Designing a minibinder for ribosome-binding factor A

Let's begin with a phenylalanine. It sits on a strand of our target, ribosome-binding factor A from candidate-phyla bacteria, and forms a greasy patch with a nearby methionine. All the structures and binding effects we discuss are predicted by computer, and none is measured at the bench.

Here is the target: MRIEKVNELISQELGRIIQEEIEFEPGVMATIMRTDTSETLENATVYISIFPEAKRGSAIGLLNEKIGDLQKLLNRRLFLRFVPKILFKIDDSVVFLSELDKTFDEIREK

And here is our 77-residue starting binder: DEEEEEKERRLRKKLSEKELERLLKDRKKHYEKVKKRLLKMKFESPEEREESLEELRKEFRKKARPLEEELEEKRRQ

The two are predicted to dock like this:
Amino acid sequence: MRIEKVNELISQELGRIIQEEIEFEPGVMATIMRTDTSETLENATVYISIFPEAKRGSAIGLLNEKIGDLQKLLNRRLFLRFVPKILFKIDDSVVFLSELDKTFDEIREK
Amino acid sequence: DEEEEEKERRLRKKLSEKELERLLKDRKKHYEKVKKRLLKMKFESPEEREESLEELRKEFRKKARPLEEELEEKRRQ
Repeated sequence: MRIEKVNELISQELGRIIQEEIEFEPGVMATIMRTDTSETLENATVYISIFPEAKRGSAIGLLNEKIGDLQKLLNRRLFLRFVPKILFKIDDSVVFLSELDKTFDEIREK
Repeated sequence: DEEEEEKERRLRKKLSEKELERLLKDRKKHYEKVKKRLLKMKFESPEEREESLEELRKEFRKKARPLEEELEEKRRQ
């Protein structure tokens, strides 16, 4: 299975799990912007956007507190022999722009 | 903060028209996704829902506006 498909599966299922299992403060929500799985399929970085921005710190803190439970549920919902270990990062526009630039360089070389 | 804004501005200047269009499309997609979720949430009043939608719109414009301006500049060149 290609890494792009793994990224898509993780984003879809983890997004549903977070919505179903995590109770944020009223009016606070987390959205998965993208997932970046390592070439070895051992790790996946899940880039999260938090609304509103003022609640970013508390929301990411809660996600990290629950990451073990989220990983367990993800492992059960994905029909993969090996599910990457997830890690949350805040999706900053600077980080996103930098990652986009690297992706385009890889495409152009092929 | 000002260092992050300057770094972001330099990165925007380096992006092609196509890359800017892609990034702006992704920002719009994100905005619509969060908006749909807000519309489905239970609020104590319609006023609270509208306040959240307005805050979301403000956050989106803050992030999207610099991309739109750079895109327009590149299209004029």

The binder's second and third helices cover that patch, target F51 and M29. Its first and second helices meet a target helix carrying V94, F96 and L97. Every swap is in the binder, and I'll flag the target's residues as we go. Each variant is built on the running best, initially this starting design, and compared with it.

1. K7R replaces a first-helix lysine that rests against target V94. Predicted affinity is essentially unchanged, so we keep the starting design. The arginine only grazes target S98 and D101, and binder E8 loses its hydrogen bond to target S93. Either long, positive side chain seems to serve.

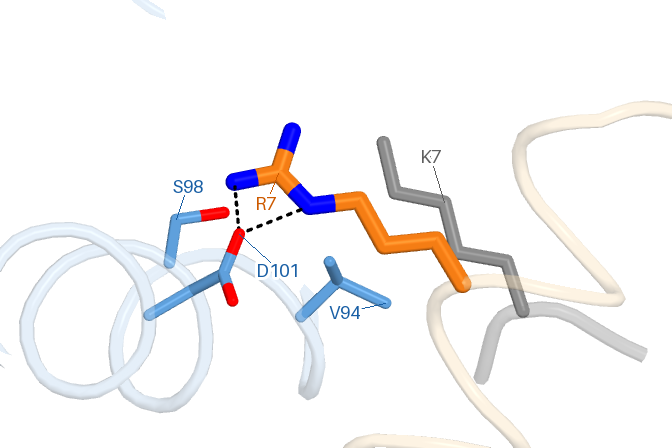
K7R beside target V94, S98 and D101, with the old side chain gray, the new one orange and target residues blue. These views use one predicted model apiece and draw its polar contacts as dashes; only those that persist from model to model count as bonds in the text.

2. K7R returns with E19Q in the second helix and E55Q in the third. The old residues touch target V94, F104 and F51, respectively. This variant is predicted to bind more tightly and becomes the running best. Both glutamines keep their aromatic partners, and binder E59 gains contact with target P52. Removing negative charge beside nonpolar rings may help, though neither glutamine is tested alone.

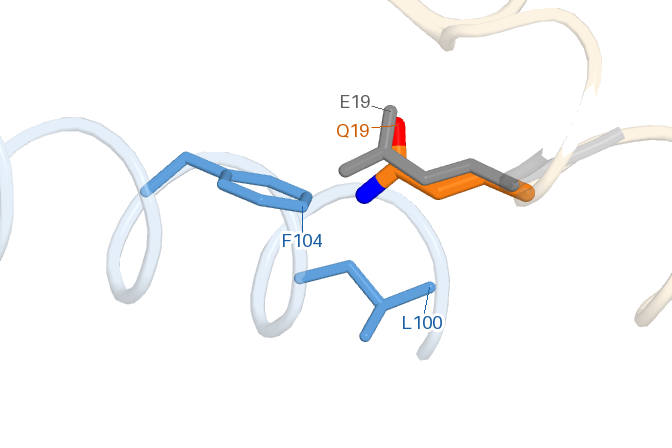
E19Q with target L100 and F104.

3. Now take L15M, R27I and E73K. Loop residue L15 lies against target L97, second-helix R27 hydrogen-bonds to target S93, and third-helix E73 has no lasting partner. Predicted binding holds level, and the swaps are dropped. The methionine brushes target S98, while the other two make no stable contact, suggesting that the arginine's hydrogen bond is dispensable.

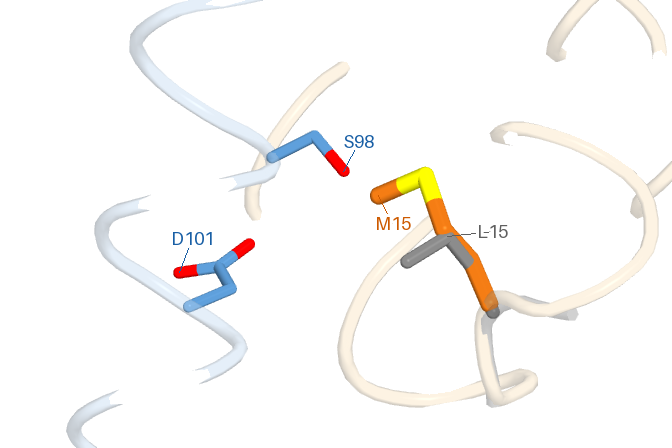
L15M near target S98 and D101, with the old binder overlaid on the new pose.

4. L15I and Q19A change residues touching target L97 and F104, while L38S replaces a second-helix leucine lying across target M29 and F51. The modelled interface deteriorates, so the running best stands. Isoleucine and alanine retain their partners, but serine scarcely reaches target M29 and loses F51. Lost hydrophobic cover is the likeliest cause, although the three swaps cannot be separated.

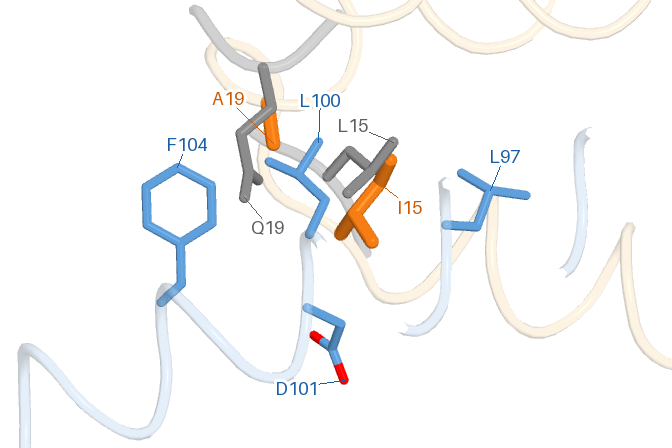
L15I and Q19A with target L97, L100, D101 and F104.

5. L38D alters the same leucine over target M29 and F51, alongside K14I at a first-helix position with no regular target contact. Predicted affinity falls sharply, and neither swap is kept. The binder cannot be placed reliably, so we have no new contacts to read. Forcing a carboxylate onto a greasy patch would plausibly be costly.

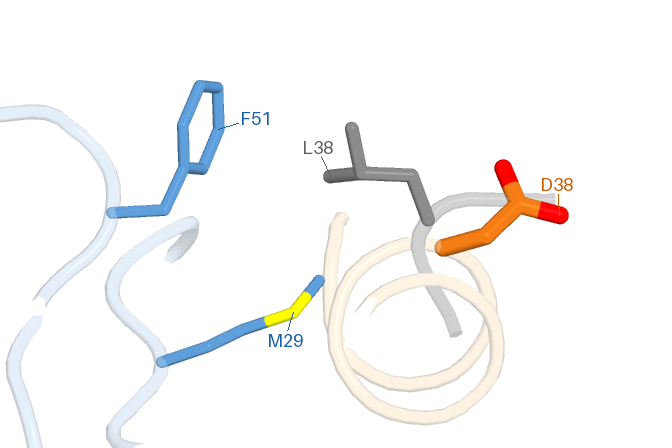
L38D overlaid on the earlier pose, with target M29 and F51.

6. E70G replaces a third-helix glutamate that has no steady target partner. The swap is predicted to diminish binding and is discarded. Glycine finds no partner either, yet the binder shifts and its R37 loses a hydrogen bond to target T31. Glycine's flexibility may loosen the helix, an indirect way to disturb an interface.

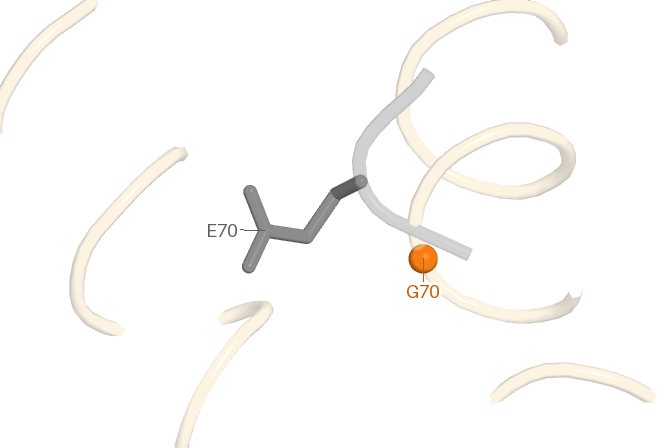
E70G, with no target residue close enough to draw.

7. E50Q neutralizes another third-helix glutamate without a stable target contact. We see no real change in predicted affinity and keep the glutamate. Glutamine also stays off the target, so this charge probably matters little.

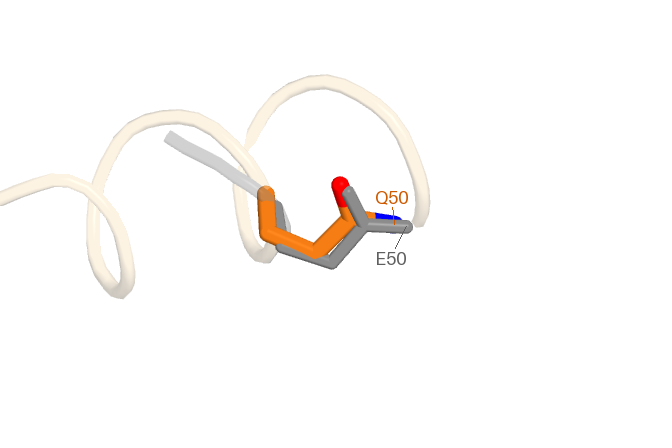
E50Q, with no target residue within drawing range.

8. K62R changes a third-helix lysine that just brushes target E53. The modelled interface is about as good as before, and the lysine stays. Arginine does form a salt bridge with target E53, but ion pairs open to water often bring little net gain, which may be the case here.

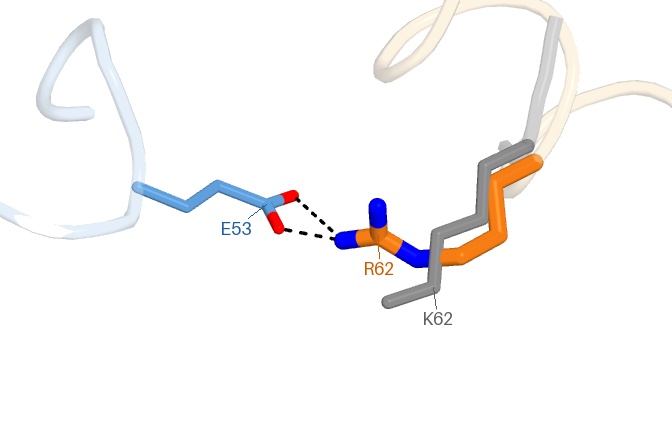
K62R with target E53.

9. R27H replaces the arginine that hydrogen-bonds to target S93. Predicted binding hardly moves, leaving the running best in place. Histidine only skims that serine. As with isoleucine earlier, giving up the hydrogen bond appears to cost little.

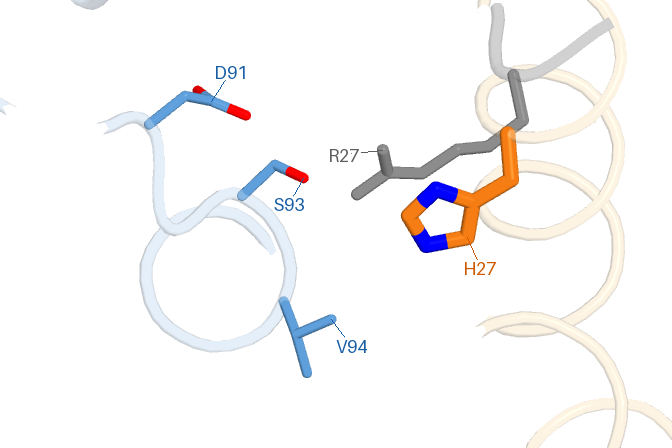
R27H with target D91, S93 and V94.

10. Consider D26A, at a second-helix aspartate with no persistent target contact in the running best. Predicted affinity rises, and we carry the alanine forward. The binder shifts, and A26 settles against target F96. A methyl group probably suits that ring better than a charge does, and alanine also favors helix formation.

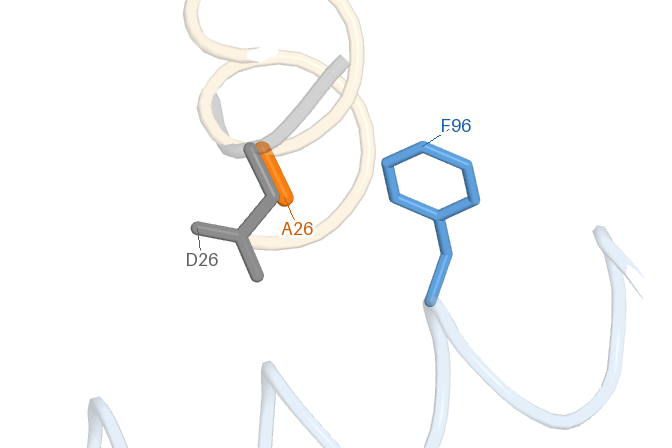
D26A near target F96, with the old binder overlaid on the new pose.

11. L23F, V34I and E59V come together. On the second helix, L23 touches target F96 and V34 touches target M29 and F51. On the third, E59 lies along target F51, P52 and E53, hydrogen-bonding to the backbone of the last. The variant is predicted to bind far more weakly and is set aside. No dependable pose emerges. Crowding by larger side chains or loss of the backbone bond could be responsible, but we cannot single out a swap.

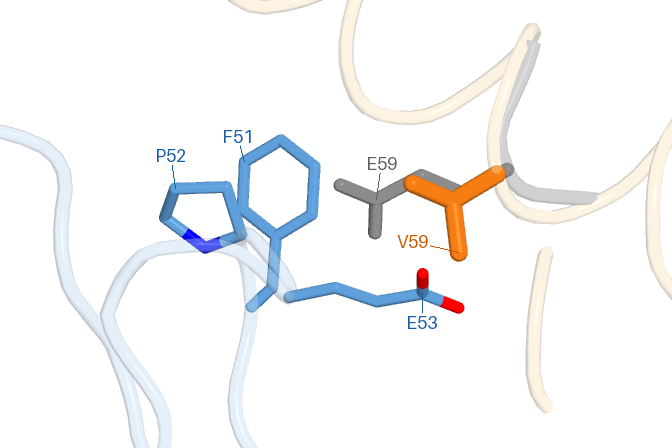
E59V overlaid on the earlier pose, with target F51, P52 and E53.

12. L24I in the second helix and E44P in the following loop replace residues with no consistent target contact. Predicted affinity stays about level, and neither is adopted. The new residues don't engage the target either, which presumably explains the tolerance.

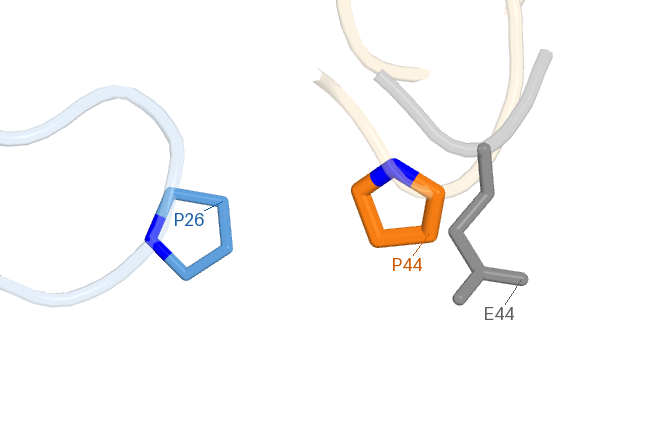
E44P near target P26, with the old binder overlaid on the new pose.

13. H30N replaces a second-helix histidine that nestles among target T31, M33 and F96 and hydrogen-bonds to target S49. Here the modelled interface deteriorates, so histidine remains. In a shifted pose, asparagine keeps the hydrogen bond and touches target M33, but loses target T31 and F96. The ring's breadth seems to supply something the hydrogen bond alone cannot.

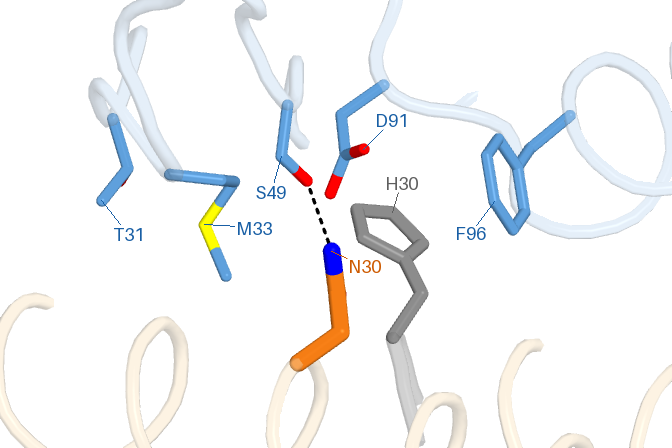
H30N with target T31, M33, S49, D91 and F96.

14. E8Y exchanges a first-helix glutamate that, in the running best, hydrogen-bonds to target S93. The variant is predicted to bind more weakly, and we leave it behind. Tyrosine leans on that serine without the bond. Either the missing bond or the added bulk could be the reason.

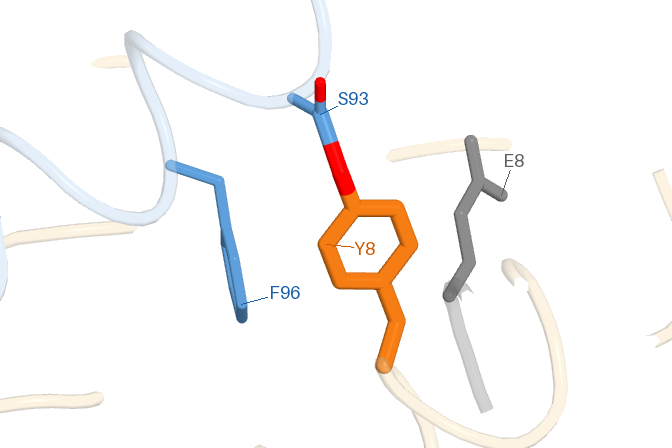
E8Y with target S93 and F96.

15. E8A and L23A shorten the glutamate bonded to target S93 and the leucine touching target F96. Together they are predicted to boost binding, giving a new running best. A8 lightly contacts target S93, V94 and L97, and A23 still meets target F96. Binder E4 now reaches target D92 and hydrogen-bonds to the backbone of target S93. Smaller side chains may let the helices fit together better, though neither swap earns the credit alone. Since alanine also gives up the glutamate's bond, bulk looks the likelier problem with tyrosine.

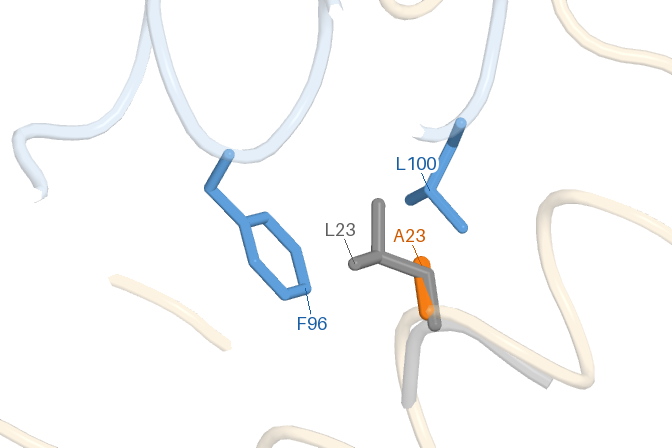
L23A near target F96 and L100, with the old binder overlaid on the new pose.

16. Next we have R12Y, L15M and K35R. First-helix R12 touches target L97, L15 now touches target L100 and D101, and second-helix K35 has no regular partner. Predicted affinity falls, and the swaps are dropped. None of the new residues holds a target contact, and binder E4 loses its backbone bond. The grip on the target helix seems to loosen. L15M is tolerated in variant 3, which casts suspicion on the tyrosine, though the background differs.

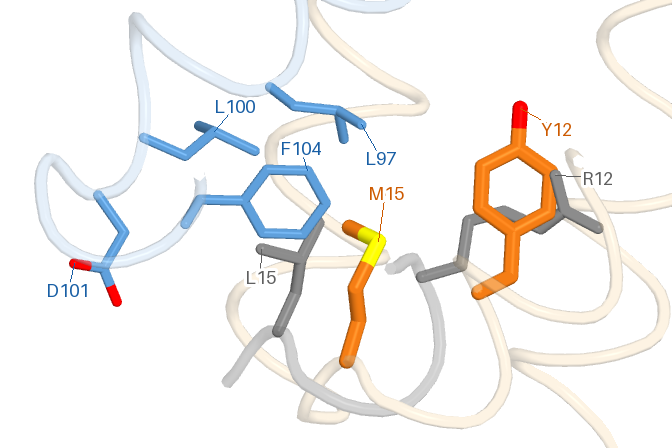
L15M and R12Y with target L97, L100, D101 and F104.

17. L38R and L56Q replace leucines flanking target F51 from the second and third helices, while K63R changes a lysine salt-bridged to target E53. The modelled interface deteriorates severely, and the running best is retained. The binder's position is too uncertain to assign contacts. Polar groups on the greasy patch are a likely cause, consistent with the serine and aspartate variants, although L38 is never changed alone.

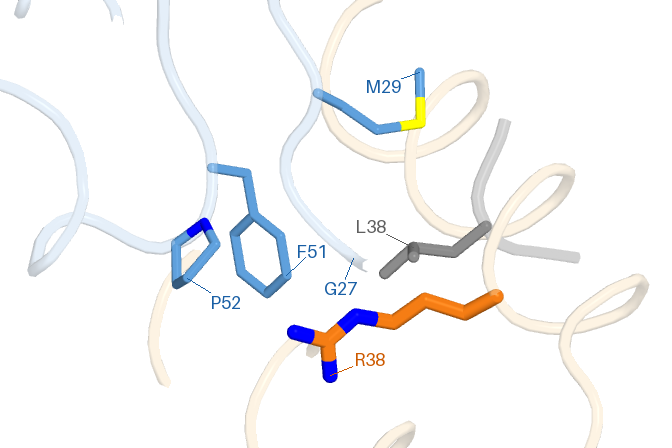
L38R with target G27, M29, F51 and P52.

Our best design overall is variant 15, carrying K7R, E8A, E19Q, L23A, D26A and E55Q. It is predicted to bind much more tightly than the start, with a confidently modelled interface.

Here is its sequence: DEEEEERARRLRKKLSEKQLERALKARKKHYEKVKKRLLKMKFESPEEREESLEQLRKEFRKKARPLEEELEEKRRQ

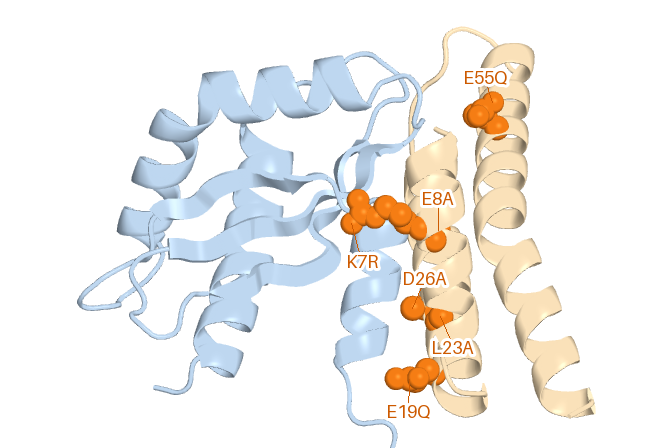
The whole final complex, with the target pale blue, the binder pale orange and side chains that differ from the start as orange spheres.

So what does this target want? The predictions favor hydrophobic cover for target M29 and F51, supplied by binder V34, L38 and L56, with neutral Q55 alongside. They favor histidine at binder position 30, where it both packs and hydrogen-bonds to target S49. Binder R37 and E59 add bonds to the target backbone, though their individual worth is untested.

Along the target helix, the favored design has small alanines at 8, 23 and 26, neutral glutamine at 19, and L11, R12 and L15 in contact. Only A26 has its predicted benefit isolated. Binder positions 7, 27 and 62 appear tolerant.

As for what to avoid, the predictions argue against polar or charged replacements for the leucines on target F51, a bulky ring at binder position 8, and glycine at position 70 in the third helix, even though it lies away from the target.